Side-chain replacements in a minibinder for a Streptomyces DUF4255 protein

The target was a DUF4255 domain-containing protein from Streptomyces.

Target sequence: MTATGTPFDVSAVLAAVDDLLGMSVPSSGPTAWEPGQAEGWSASHGDGFRLRLLWKSRAYTEVPGSERDAAREEAAEYLAALKETLDERWGEHRVVGMGAFARGEVDEESVPPLFDELRTFALYEDLLVWGPVGSDHGPRWVAVTVGQCDEGAPHLMVAGVSAVPIEELPGG

Starting binder sequence: EMLDALKDFIVKVARKNGIDPEKVKEDIKDLDVDQLKSYLMSLPVKEPEEQFTRFDMLVELFGPNA

All structures and effects on binding described here were predicted by computation, and none was measured.

The first variant carried A66F and was predicted to fall far short of the starting design. A66, in the loop that ended the binder, had no lasting contact with the target. With a bulky phenylalanine there, the binder could no longer be placed reliably, so no contacts were available to explain the loss.

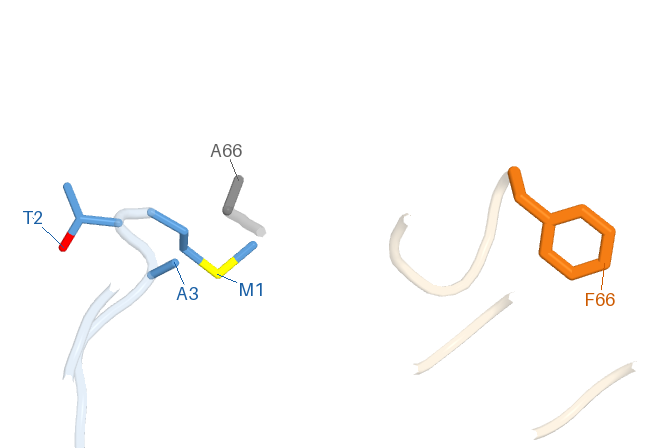
A66F overlaid on the earlier pose, with the old side chain in gray, the new one in orange and target residues M1, T2 and A3 in blue. In every panel, a dashed line is a polar contact in that particular model; some don't hold up in repeat predictions, and the text doesn't count them.

Next came R15Y, and predicted affinity worsened sharply. In the binder's first helix, R15 had rested against the target's E108 and formed a salt bridge with it, despite the nearby positive charge of target R119. The variant had no dependable pose. Tyrosine cannot supply arginine's positive charge, which may explain the result.

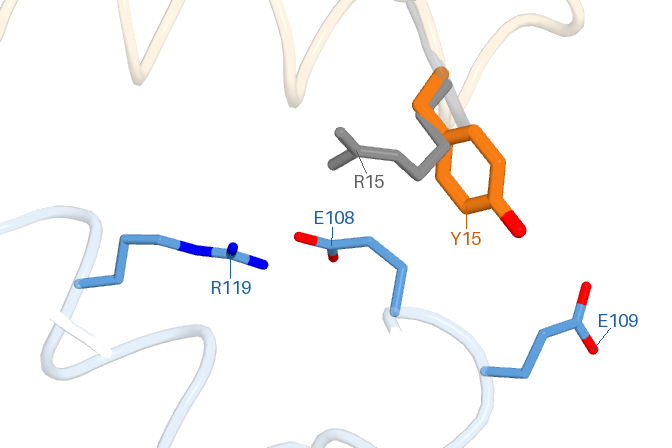
R15Y overlaid on the earlier pose, beside target residues E108, E109 and R119.

The calculations indicated that N65D strongly disfavored complex formation. N65 sat in the binder's tail without consistently touching the target, and with aspartate the bound arrangement became uncertain. The two side chains are similar in size, so the added negative charge was a plausible cause.

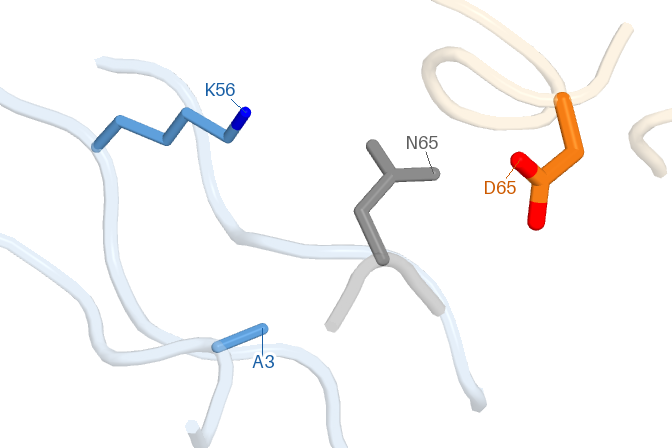
N65D overlaid on the earlier pose, beside target residues A3 and K56.

With A66W in place, the binder was predicted to do far worse than the start. Like phenylalanine, tryptophan replaced an unengaged alanine and left the docking unresolved, suggesting that large aromatic rings suited this last position poorly.

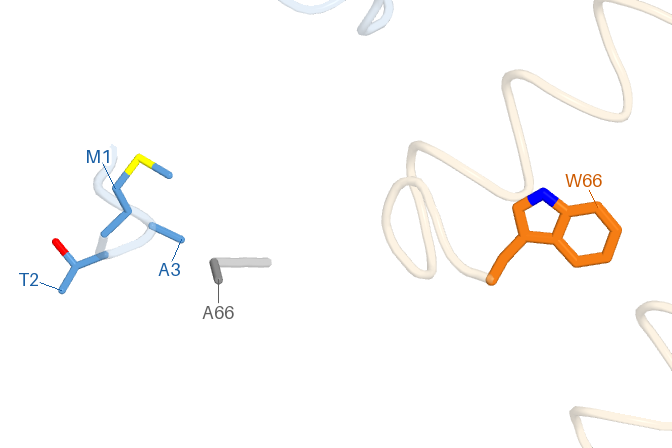
A66W overlaid on the earlier pose, beside target residues M1, T2 and A3.

The next replacement was E1W, and predicted affinity stayed about the same. The backbone of the binder's E1 had hydrogen bonded to the backbone of C149 in a target loop, whereas tryptophan only grazed target D150. Elsewhere, binder M57 gained packing on target P35, and binder E60 and L61 gained backbone hydrogen bonds to target K56. However, binder K12 stopped packing on target D116, and binder R15 lost its salt bridge to target E108. These changes may have offset one another, and the starting design was kept.

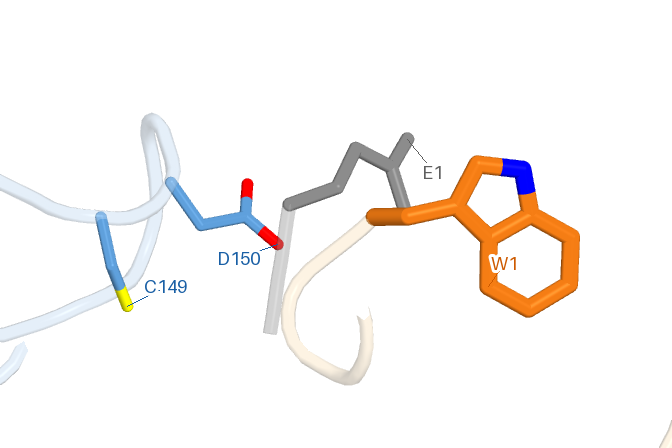
E1W with target residues C149 and D150.

According to the calculations, E1S strongly favored complex formation, and this variant became the best design so far. Serine preserved the backbone hydrogen bond to target C149, while M57 in the binder's fourth helix picked up a contact with target P35. A small, neutral, polar side chain may have fitted beside the target's acidic D150 more comfortably than a negatively charged glutamate. Removing the charge was probably only part of the benefit, since tryptophan had removed it too.

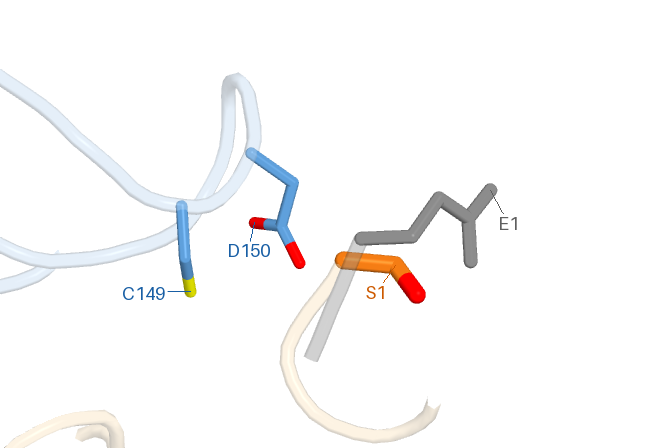
E1S with target residues C149 and D150.

With N65Y added to the E1S design, the binder roughly matched the best design so far in predicted binding. Binder N65 had brushed the target's M1 in that design, and tyrosine brushed the target's T61 instead. Trading one marginal contact for another seemed to matter little, and the replacement was not kept.

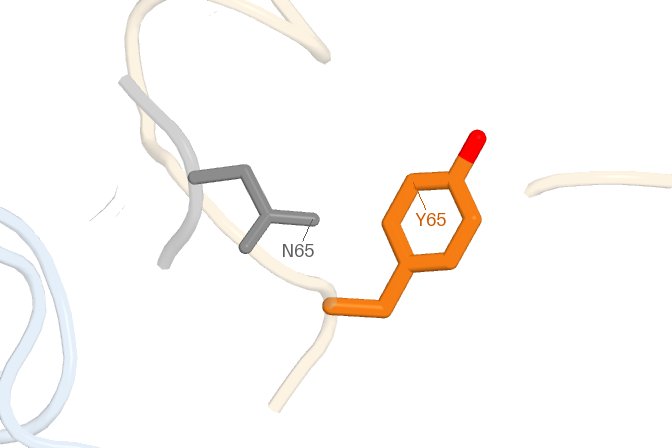
N65Y with the old binder overlaid on the new pose and no target residue near enough to draw.

K16L followed, and predicted affinity improved, making E1S/K16L the best design so far. K16, in the binder's first helix, had formed a salt bridge with target D116 at the start, but hardly reached it once E1S was present. Leucine made no persistent contact with the target, so the contacts did not explain the gain. Leucine generally favors helices, and it may have steadied the binder where lysine was contributing little.

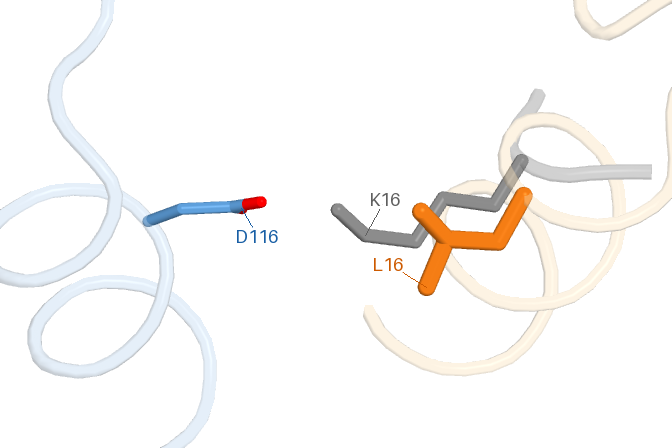
K16L with target residue D116.

The calculations indicated that L61F disfavored complex formation relative to E1S/K16L. In the binder's fourth helix, L61 had nestled against the target's hydrophobic F121 and L156. Phenylalanine kept those partners, also reached target E39, W41, L53 and K56, and made a backbone hydrogen bond to that lysine. Meanwhile, binder K12 lost its salt bridge to target D116. The larger ring may have been accommodated at the first helix's expense, a reminder that touching more of a target need not mean fitting it better.

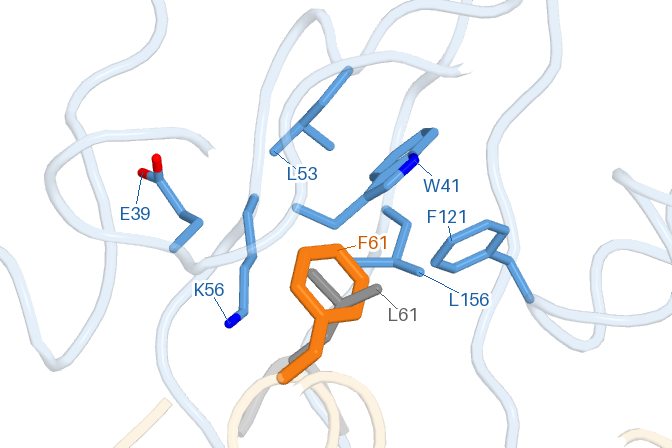
L61F with target residues E39, W41, L53, K56, F121 and L156.

Carrying D8W, the binder was predicted to underperform the best design so far. D8, in the binder's first helix, had lightly touched target R119 and Y124. Tryptophan merely skimmed those residues and target E108, while binder R15 lost both its packing and its salt bridge with E108. The bulky ring seemed to disturb a neighbor's interaction while adding little of its own.

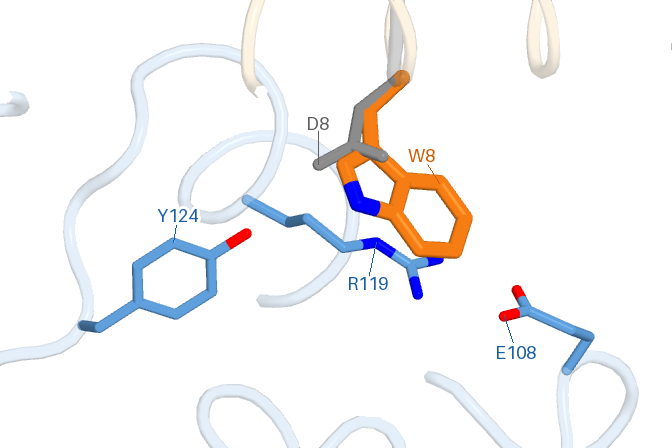
D8W with target residues E108, R119 and Y124.

Then came A5T, and computed affinity dropped steeply. A5, also in the binder's first helix, had been just within reach of target T120 and A122. Threonine held no regular contact, and the binder shifted on the target, so that its R15 no longer packed on target E108, nor its M57 on target G40. Threonine is branched close to the backbone and less suited to helices than alanine, and either property could have unsettled the fit.

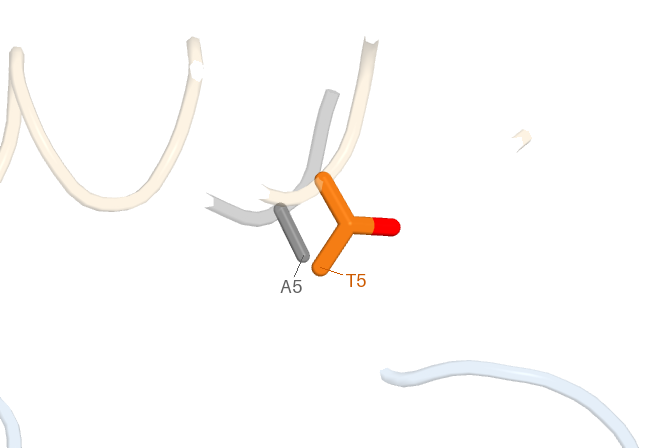
A5T with the old binder overlaid on the new pose and no target residue near enough to draw.

In the calculations, R54E weighed heavily against complex formation. R54, in the binder's fourth helix, had lain against the target's W33 and hydrogen bonded to the backbone of target T31. Glutamate still packed on W33 but lost the hydrogen bond, and a new contact between binder F62 and target A122 did not compensate. Arginine can donate a hydrogen bond to a backbone carbonyl and interact favorably with an aromatic face, and a negatively charged side chain probably served neither role well.

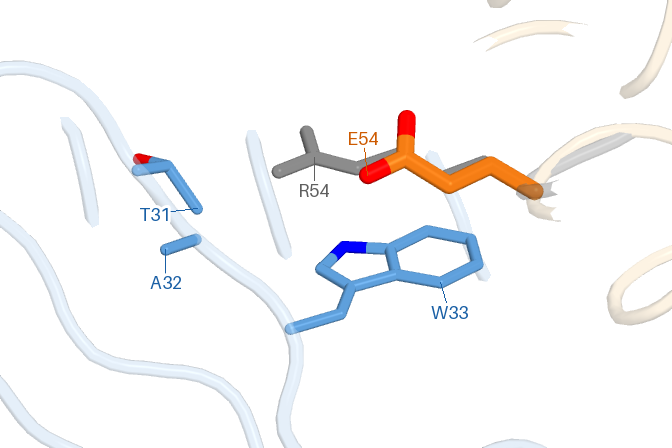
R54E with target residues T31, A32 and W33.

With E60A in place, the binder was expected to trail the best design so far by a wide margin. E60, in the binder's fourth helix, had made only glancing contact with target K56, yet alanine left the complex without a trustworthy arrangement. So faint a contact did not explain the loss, although longer-range attraction to the lysine may have mattered.

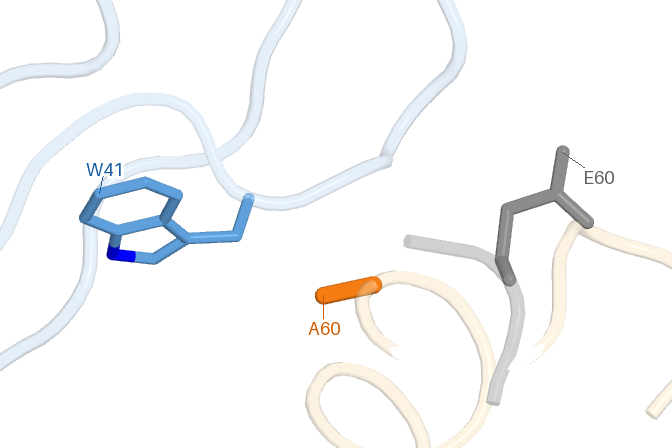
E60A overlaid on the earlier pose, beside target residue W41.

The next variant carried K12T, and modelled affinity worsened. From the binder's first helix, K12 had packed on target D116, formed salt bridges with target D116 and E117, and hydrogen bonded to target T120. Threonine gave up all of this for a slight touch on target R119, and binder R15 stopped packing on target E108. A short, neutral side chain apparently lacked the reach and charge for this acidic stretch of target helix.

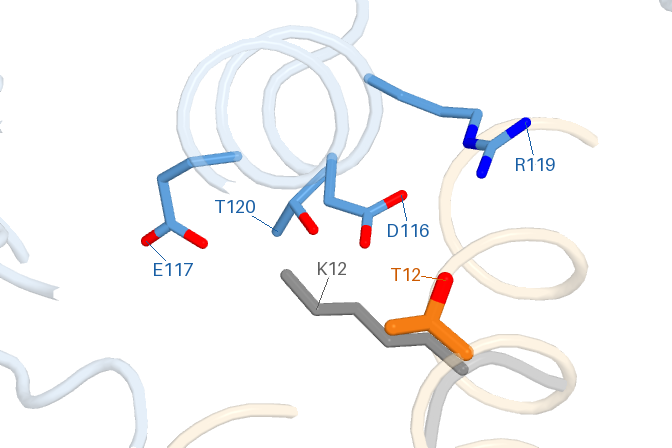
K12T with target residues D116, E117, R119 and T120.

The calculations indicated that F62I made complex formation less favorable. F62, in the binder's fourth helix, had packed against target F121 and C149, and isoleucine did the same. The partners alone therefore did not explain the difference, but a flat aromatic ring may have covered that surface better than a smaller, branched side chain.

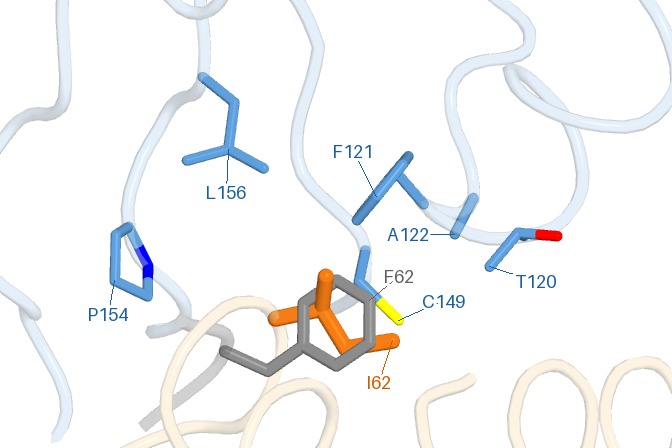
F62I with target residues T120, F121, A122, C149, P154 and L156.

With S1V, the binder was predicted to fall far behind the best design so far. Valine at the binder's first position retained serine's backbone hydrogen bond to target C149, so no lost contact accounted for the drop. A hydrophobic side chain may have been less comfortable than a small hydroxyl beside this target loop.

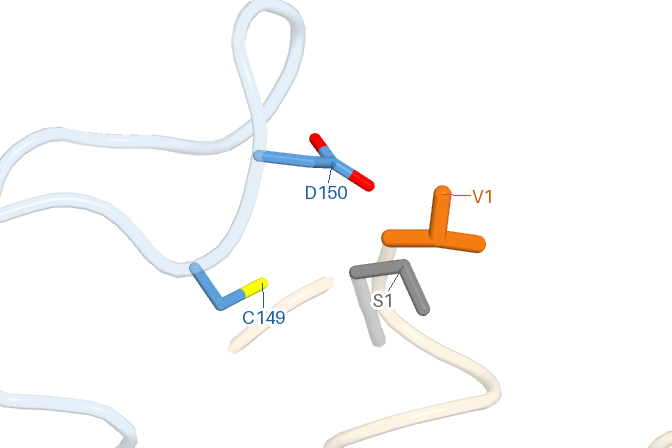
S1V with target residues C149 and D150.

S1L came next, and predicted affinity fell sharply. The backbone hydrogen bond to target C149 again survived, as it had with glutamate, serine and valine, so that bond could not be what set serine apart. Together with the tryptophan variant, the results suggested that the binder's first position benefited from being small, polar and uncharged at once.

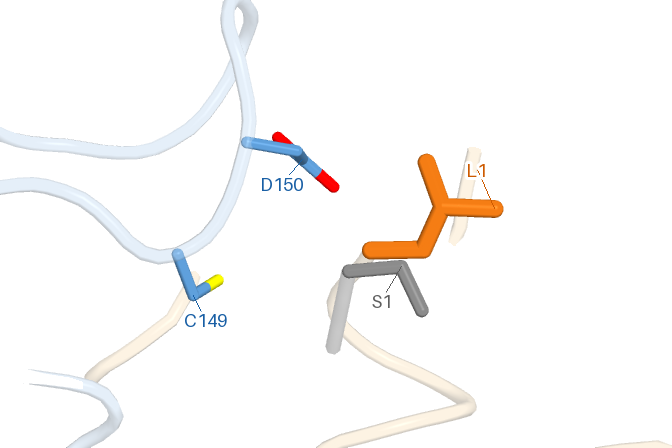
S1L with target residues C149 and D150.

By the calculations, R54N strongly disfavored complex formation. Where the binder's arginine had engaged target W33 and the backbone of target T31, asparagine yielded no reliable placement. Both a neutral and an acidic replacement had now fared badly, which pointed to arginine's length, its positive charge or both.

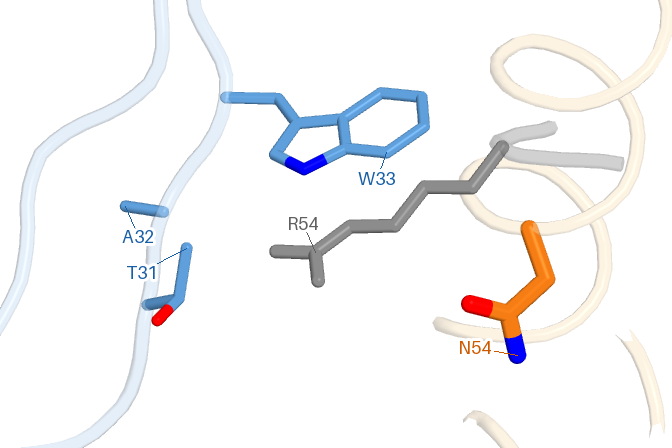
R54N overlaid on the earlier pose, beside target residues T31, A32 and W33.

With E60L in place, the binder was predicted to perform far below the best design so far. Losing the glutamate that had grazed target K56 again left the binding mode unclear. Alanine and leucine both suit helices but differ in size, so the missing charge or polarity seemed the likelier shared cause.

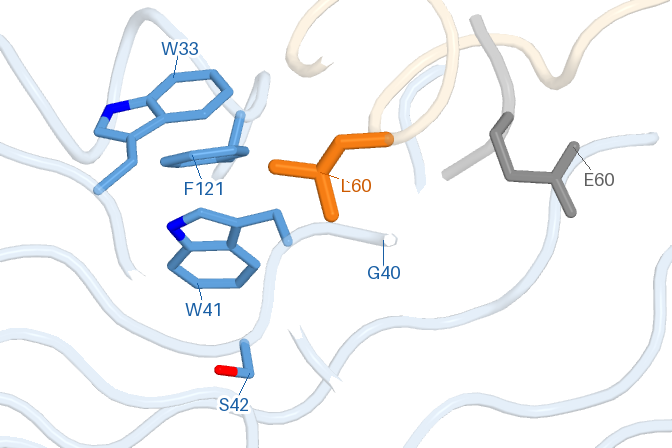
E60L overlaid on the earlier pose, beside target residues W33, G40, W41, S42 and F121.

The best design overall was E1S/K16L, which had a confidently modelled interface and was predicted to bind far better than the start.

Final binder sequence: SMLDALKDFIVKVARLNGIDPEKVKEDIKDLDVDQLKSYLMSLPVKEPEEQFTRFDMLVELFGPNA

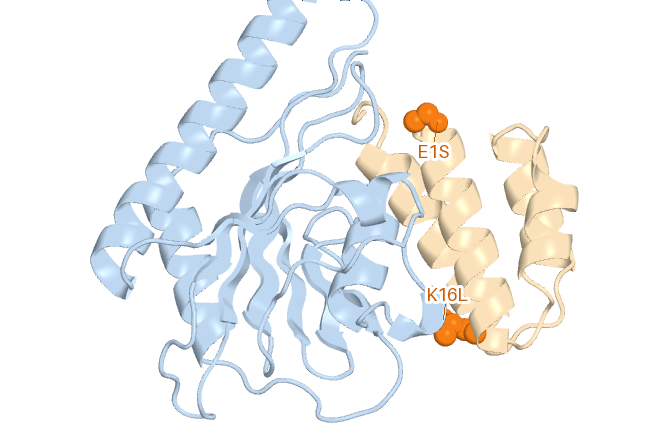
The whole final complex, with the target in pale blue, the binder in pale orange and the side chains that differ from the start as orange spheres.

Against this target, the predictions favored a binder that combined hydrophobic packing from its fourth helix with positive charges on its first. Binder M57 lay against target W33, G40 and W41, and binder L58 against target W33, T120 and F121, although neither was varied. Around the target's F121, leucine was preferred to phenylalanine at binder position 61, and phenylalanine to isoleucine at 62. Long, positively charged side chains were favored at three binder positions: R54 for target T31 and W33, K12 for target D116, E117 and T120, and R15 for target E108.

At the N-terminus, binder S1 and M2 held the target's C149 and D150 through backbone hydrogen bonds, and serine was the best first residue tried. Among binder positions with little direct contact, the predictions favored leucine at 16 and keeping A5, D8 and E60. They argued against valine or leucine at position 1, aspartate at 65, large aromatic rings at 66, and extra bulk that came at the cost of the first helix's salt bridges.